The starting design is a 63-residue minibinder directed at the ATP synthase epsilon chain from Gammaproteobacteria. All structures and binding outcomes here are computed, not measured.

Target sequence: MTAPLHLLLTTPQRVLIDAEVVALRAEDASGAFGILPGHTDLLTVLVPTVLRWRLADGSRHYCAVSGGVLSLSAGELRIACREAVLGERLETLQAEVDSEREARRERMRQARVEHLQLHTRAVRQLVRYLRAGEPTPFTEDGGQS

Starting binder sequence: MTAAEYFLMQGYELLESDEELETEENSESNRPFKEVVREFIRALEEVKAGKDTGIKFRSPLPN

Modelled complex:
Amino acid sequence: MTAPLHLLLTTPQRVLIDAEVVALRAEDASGAFGILPGHTDLLTVLVPTVLRWRLADGSRHYCAVSGGVLSLSAGELRIACREAVLGERLETLQAEVDSEREARRERMRQARVEHLQLHTRAVRQLVRYLRAGEPTPFTEDGGQS
Amino acid sequence: MTAAEYFLMQGYELLESDEELETEENSESNRPFKEVVREFIRALEEVKAGKDTGIKFRSPLPN
């Protein structure tokens, strides 16, 4: 009946994930939700969250995102986000997301003017710093094979 | 403002900030990101225009 979902996770710099998955969990303003093969088509905007997905072999994968857009059409699950960090340690990724959510709540209480660009840059700096302090895959820009 | 209009603004913001980051050297590696965002926007505009796309969108409802 249902084929696996095809996940395409993109950022401005590269395609991070291009793989068949059997489940994905994400979060938008309405809360956390899951997508399985056969899910109806949908469009939404993500909040800062840790995306979680499973491959057919049962392995679990994680990616912290600073928000973005998600579309699902005929089993093609496509996500575009400004910043995303792949990771093996859910607790570390969740801590980064919790920090960003808290900062976003404080900005919404205090500021009437949207400073999303500045906030996003601050989060990007933190994510880069944390990745620099941990082993990271070394790859060239442009995705050389 | 409707939910669809809010989602469109989010898509356009991604494209605008992406153009600020794009360079001549990175235009090919940036193409998949742009296409995903443009497809998102196009689908939303079709839903907003009342076309039967078969695509639904989640309402941004508070808890």

The binder lays two helices and a loop against a surface built mostly of strands. Helix 1 reaches target Val45, Val69 and Arg82, while helix 2 stretches from target Pro12 past Ala80 to Leu43. The loop runs alongside target Asp41 to Thr44, pairing backbone with backbone. Each round makes one change to the baseline, meaning the best design so far.

## Round 1: position 57

Changing phenylalanine 57 to leucine, in the binder's loop, gives a variant predicted to bind far more tightly than the starting design. Both side chains rest against target Leu43. Elsewhere, binder Val36 picks up target Thr10, and binder Glu39 loses its salt bridge to target Arg78. The smaller leucine may fit beside Leu43 more easily than a rigid ring, though the contacts hardly explain so large a gain. Leu57 joins the baseline.

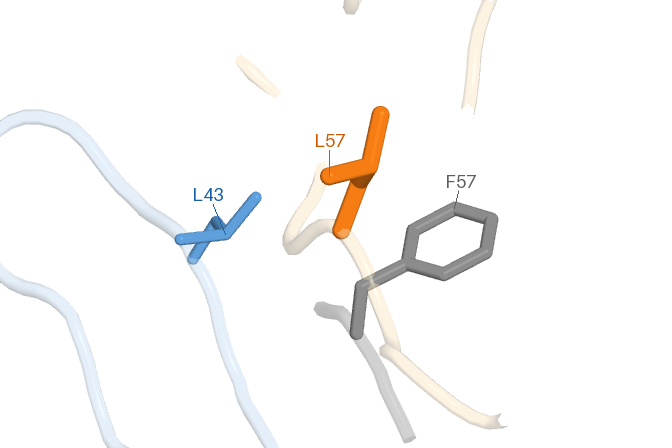
Phenylalanine 57 to leucine beside target Leu43, with the old side chain gray, the new one orange and the target blue. Dashes in these pictures mark polar contacts in a single prediction; the discussion ignores those that don't recur across predictions.

## Round 2: position 16

The computed verdict on glutamate 16 to glutamine, in helix 1, is neutral. Neither residue makes lasting contact with the target, which probably explains why removing the charge matters so little. The baseline keeps Glu16.

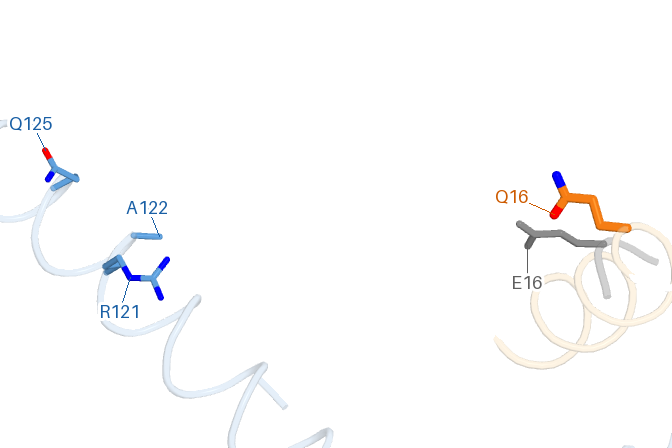
Glutamate 16 to glutamine, with target Arg121, Ala122 and Gln125.

## Round 3: position 10

According to the prediction, glutamine 10 to phenylalanine leaves the binder about as good at holding the target. This helix 1 glutamine touches target Val45, and the ring reaches Gly68 and Val69 as well. Binder Glu39 regains its salt bridge, while Val36 loses target Thr10. Touching more residues is evidently no guarantee of progress, and Gln10 stays.

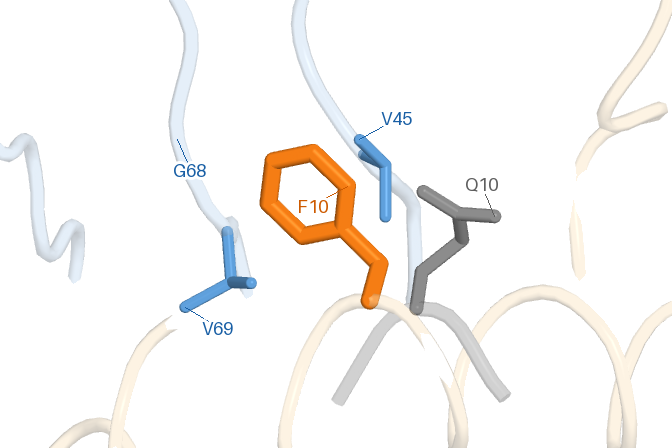
Glutamine 10 to phenylalanine, with target Val45, Gly68 and Val69.

## Round 4: position 58

After changing arginine 58 to threonine, in the loop, predicted binding is sharply reduced. Arginine forms a salt bridge with target Asp28, lies against target Phe33, Leu42 and Thr44, and shares a backbone hydrogen bond with target Leu43. The short, neutral threonine hydrogen-bonds to Asp28 and Thr44, but gives up both the charge pair and the backbone link, a likely source of the drop. Arg58 is retained.

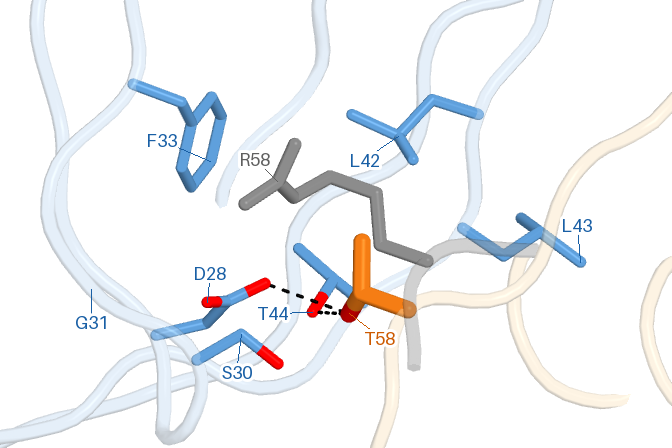
Arginine 58 to threonine, with target residues including Asp28, Phe33, Leu43 and Thr44.

## Round 5: position 17

Against the baseline, the serine 17 to isoleucine variant is expected to bind more tightly. On helix 1, a hydrogen bond to target Arg82 gives way to packing against the same residue, and binder Val36 slips off target Thr10. Arginine has a hydrocarbon stem beneath its charged tip, so nonpolar contact may be worth more here than a hydrogen bond that competes with water. Ile17 is carried forward.

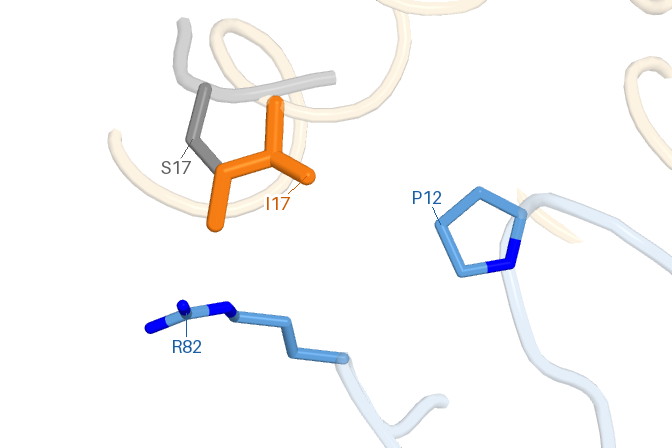
Serine 17 to isoleucine, with target Pro12 and Arg82.

## Round 6: position 7

Phenylalanine 7 to tyrosine, also in helix 1, amounts to a predicted setback. The ring still sits against target Thr44 and Val45, and a hydrogen bond to Thr44 appears. The contacts show no loss, but a hydroxyl must shed water to enter an interface, and the new bond may not repay that cost. Phe7 stays.

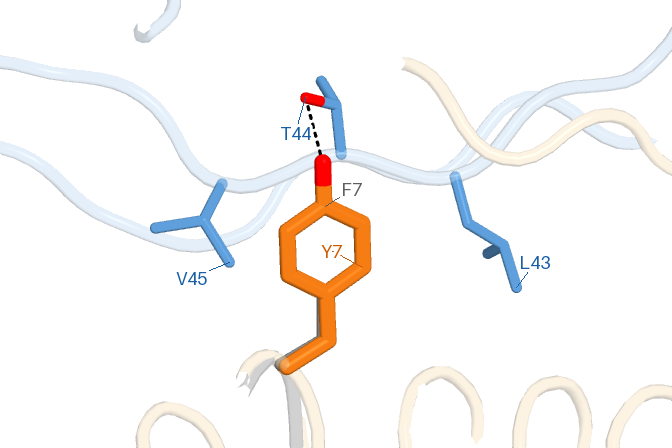
Phenylalanine 7 to tyrosine, with target Leu43, Thr44 and Val45.

## Round 7: position 56

As modelled, lysine 56 to asparagine makes the binder far worse at holding the target. Both loop residues form backbone hydrogen bonds with target Asp41 and Leu43. Farther away, binder Asn30 gains contacts with target Thr10, Thr11 and Gln13, while binder Phe33 loses target Cys81. These differences do not explain such a large penalty. The baseline keeps Lys56.

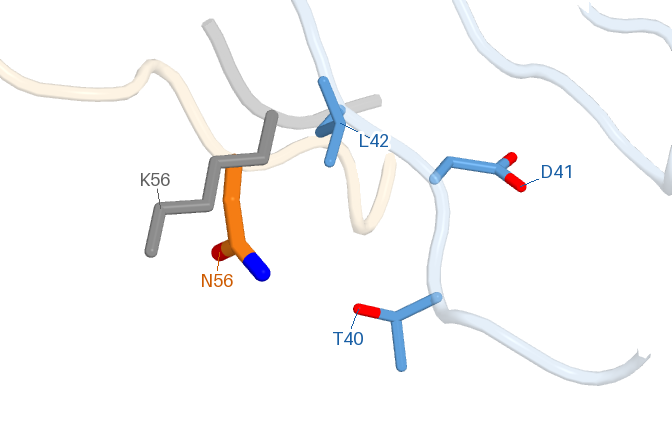
Lysine 56 to asparagine, with target Thr40, Asp41 and Leu42.

## Round 8: position 30

With asparagine 30 changed to alanine, in helix 2, computed binding is reduced. Asparagine only grazes target Pro12, whereas alanine settles against it, and binder Val36 gains target Ile79. The added packing leaves the decline unexplained, and Asn30 remains.

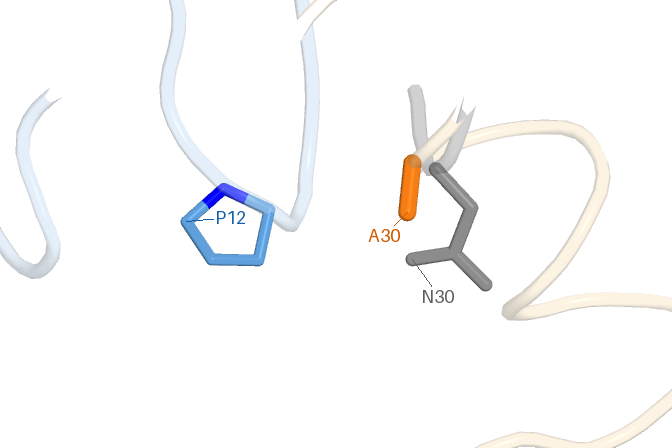
Asparagine 30 to alanine near target Pro12, with the old binder superimposed on the new pose.

## Round 9: position 32

The proline 32 to isoleucine variant is predicted to bind more tightly than the baseline. Proline touches target Val15, while isoleucine covers both Val15 and Leu8. Binder Asn26 also meets target Gln13, binder Asn30 forms a backbone hydrogen bond with target Pro12, and binder Val36 recovers target Thr10. Isoleucine plausibly helps by covering more hydrophobic surface and by giving helix 2 the backbone amide hydrogen that proline lacks. Ile32 enters the baseline.

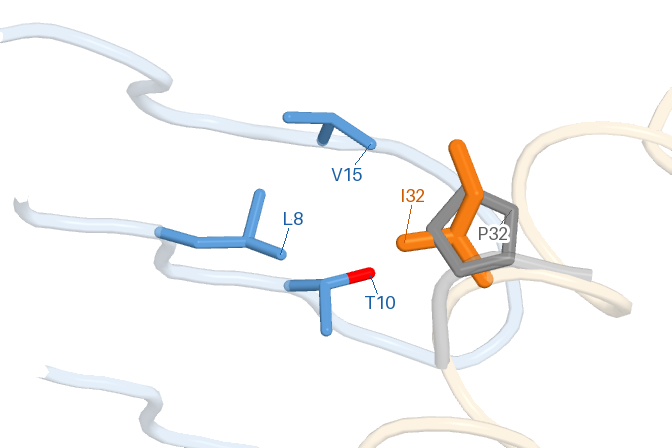
Proline 32 to isoleucine, with target Leu8, Thr10 and Val15.

## Round 10: position 30

Asparagine 30 to tyrosine comes out as a neutral change in the prediction. The backbone bond to target Pro12 survives and the ring adds packing there, while binder Val36 loses target Thr10. As with alanine, extra contact between this position and Pro12 brings no net benefit. Asn30 stays.

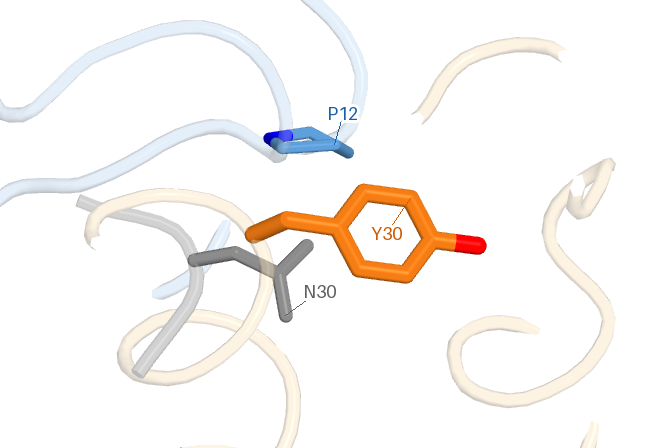
Asparagine 30 to tyrosine beside target Pro12.

## Round 11: position 33

By the calculation, changing the binder's phenylalanine 33 to methionine makes it no better or worse at holding the target. From helix 2, methionine keeps target Thr10, Thr11, Pro12 and Ala80 but misses Cys81. Other binder residues add contacts with target Gly68 and Pro12, and binder Val36 loses Thr10. A flexible hydrophobic chain seems able to stand in for the ring, but the baseline keeps phenylalanine.

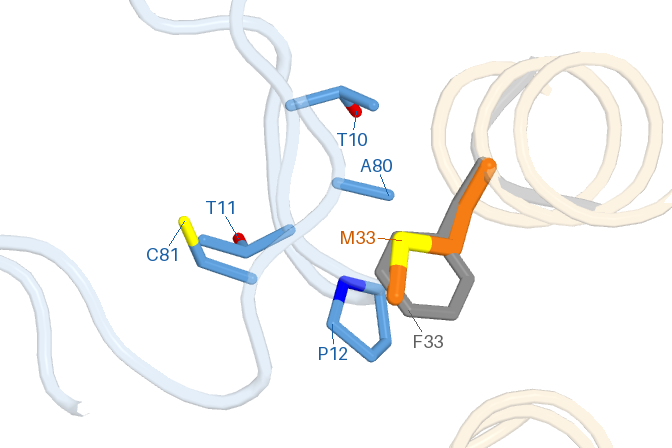
Binder phenylalanine 33 to methionine, with target Thr10, Thr11, Pro12, Ala80 and Cys81.

## Round 12: position 58

Modelled binding falls after changing arginine 58 to glutamate. Glutamate touches target Leu42 and keeps the backbone bond to target Leu43, but its negative charge cannot pair with target Asp28. The binder shifts, and its Ser59 and Asn63 let go of target Ser30. Both replacements at this position lose the salt bridge, suggesting that it matters; the surviving backbone bond may soften the loss here, although threonine was judged against an earlier baseline. Arg58 remains.

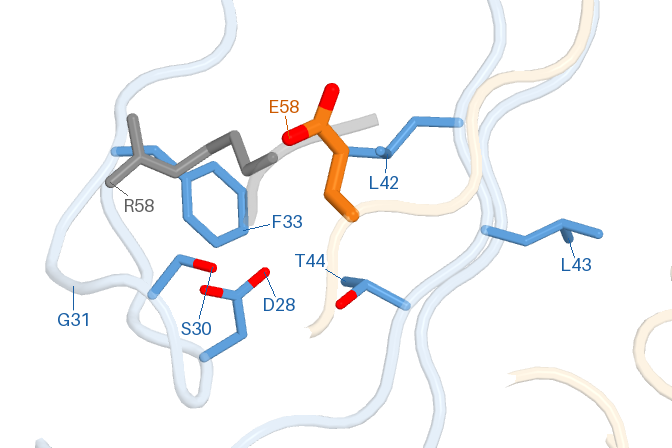
Arginine 58 to glutamate, with target residues including Asp28, Ser30, Leu42 and Leu43.

## Round 13: position 43

Changing the binder's alanine 43 to leucine yields tighter predicted binding than the baseline. Both versions of this helix 2 residue touch the target's own Leu43, and the larger one probably fills the space better. Binder Tyr6 and Pro60 also gain target Val45 and Ala29, respectively. Binder Arg58 trades packing on target Thr44 for a backbone hydrogen bond, and the loop loses hydrogen bonds to target Ser30, so the effect may not be purely local. The leucine is carried forward.

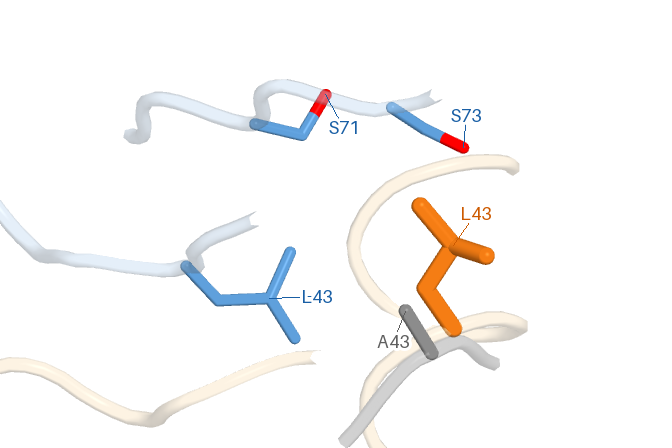
Binder alanine 43 to leucine, with target Leu43, Ser71 and Ser73.

## Round 14: position 55

For isoleucine 55 to glycine, in the loop, the computed result is a setback. Isoleucine lies across target Asp41, Leu42 and Leu43, whereas glycine merely brushes the first two. Binder Ser59 gains target Asp28, but Arg58 loses its backbone bond to target Thr44. Removing the side chain likely costs hydrophobic packing and loosens the loop. Ile55 stays.

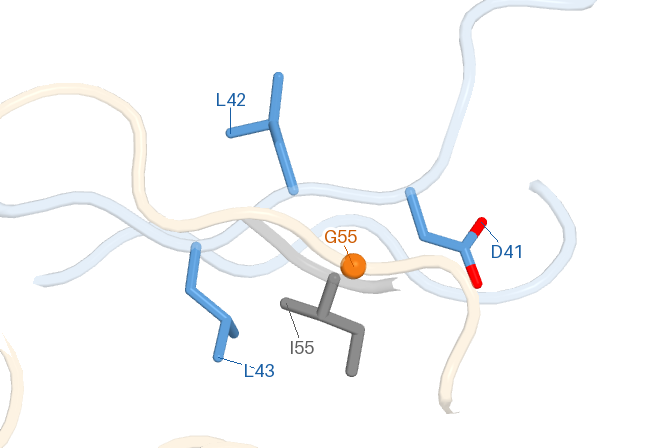
Isoleucine 55 to glycine, with target Asp41, Leu42 and Leu43.

## Round 15: position 18

The prediction is that aspartate 18 to glutamate weakens the binder's hold on the target. This helix 1 aspartate skims target Pro12, while the longer glutamate finds no stable partner. The binder's loop also rearranges, gaining a hydrogen bond to target Ser30 but losing one to Thr44 and its contact with Ala29. No clear cause emerges, and Asp18 is kept.

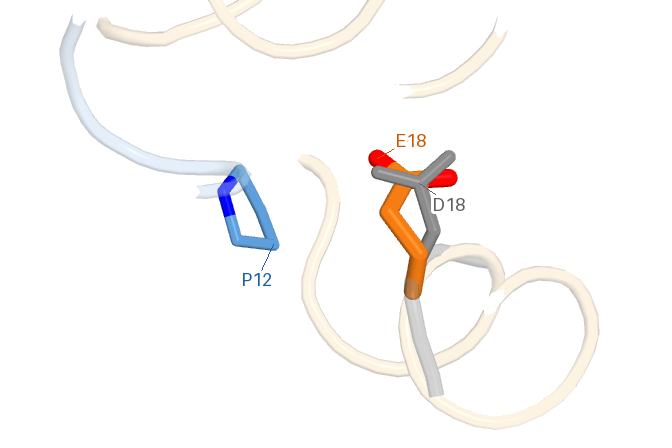
Aspartate 18 to glutamate near target Pro12, with the old binder superimposed on the new pose.

## Round 16: position 21

After changing leucine 21 to serine, in helix 1, binding is expected to be weaker. Leucine rests on target Pro12, but serine makes only glancing contact with Pro12 and Gln13. The binder's loop readjusts much as in the previous round. Proline's ring is nonpolar, so a small polar side chain probably covers it poorly. Leu21 remains.

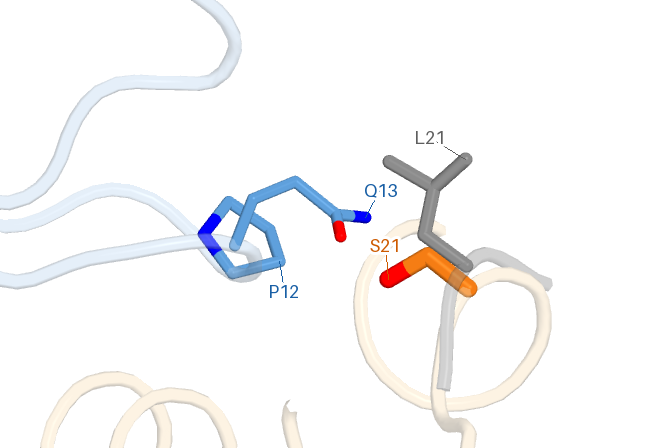
Leucine 21 to serine, with target Pro12 and Gln13.

## Round 17: position 14

Compared with the baseline, the leucine 14 to glycine variant is predicted to bind far more weakly. Leucine sits against target Val69 and Arg82, and glycine holds neither. Along helix 1, binder Tyr6 and Gln10 lose target Val45, and binder Phe7 loses target Thr44. Glycine both removes packing and tends to destabilize helices, which may explain why the damage spreads. Leu14 stays.

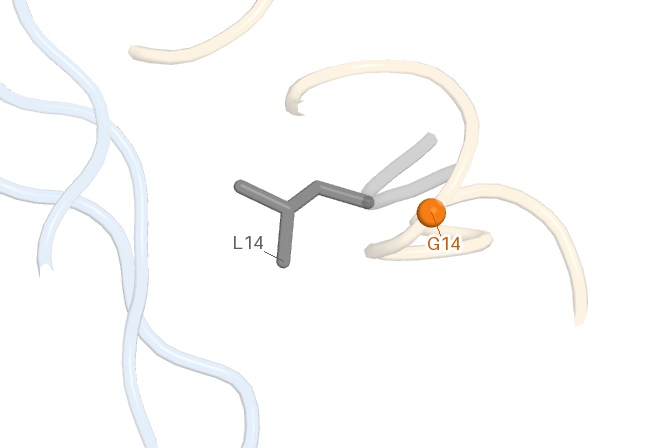
Leucine 14 to glycine, with the old binder superimposed on the new pose and no target residue near enough to draw.

## The resulting design

The best design overall is the one from round 13, carrying phenylalanine 57 to leucine, serine 17 to isoleucine, proline 32 to isoleucine and alanine 43 to leucine. It is predicted to bind far better than the start, and its interface is modelled with confidence.

Final binder sequence: MTAAEYFLMQGYELLEIDEELETEENSESNRIFKEVVREFIRLLEEVKAGKDTGIKLRSPLPN

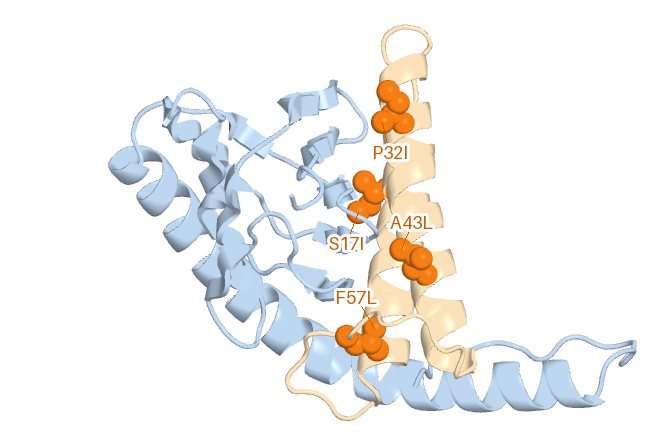
The final complex, with the target pale blue, the binder pale orange and side chains that differ from the start as orange spheres.

The predictions favor hydrophobic cover around target Leu43, supplied by binder Phe40, Leu43, Leu44, Ile55 and Leu57. Fit seems to count for more than bulk, since leucine beats both alanine at 43 and phenylalanine at 57. They also favor sizeable aliphatic side chains along the helices: Leu14 against target Val69 and Arg82, Ile17 against target Arg82, Leu21 against target Pro12, and Ile32 against target Leu8 and Val15. Binder position 33 accepts phenylalanine or methionine.

In the binder's loop, they favor backbone pairing with target Asp41 and Leu43, a positively charged Arg58 facing target Asp28, and, for unclear reasons, lysine over asparagine at 56. They argue against glycine at 14 or 55, serine at 21, threonine or glutamate at 58, tyrosine at 7, alanine at 30 and glutamate at 18. Overall, the predictions reward well-fitted nonpolar packing and an intact charge pair with target Asp28 more reliably than an extra contact or hydrogen bond.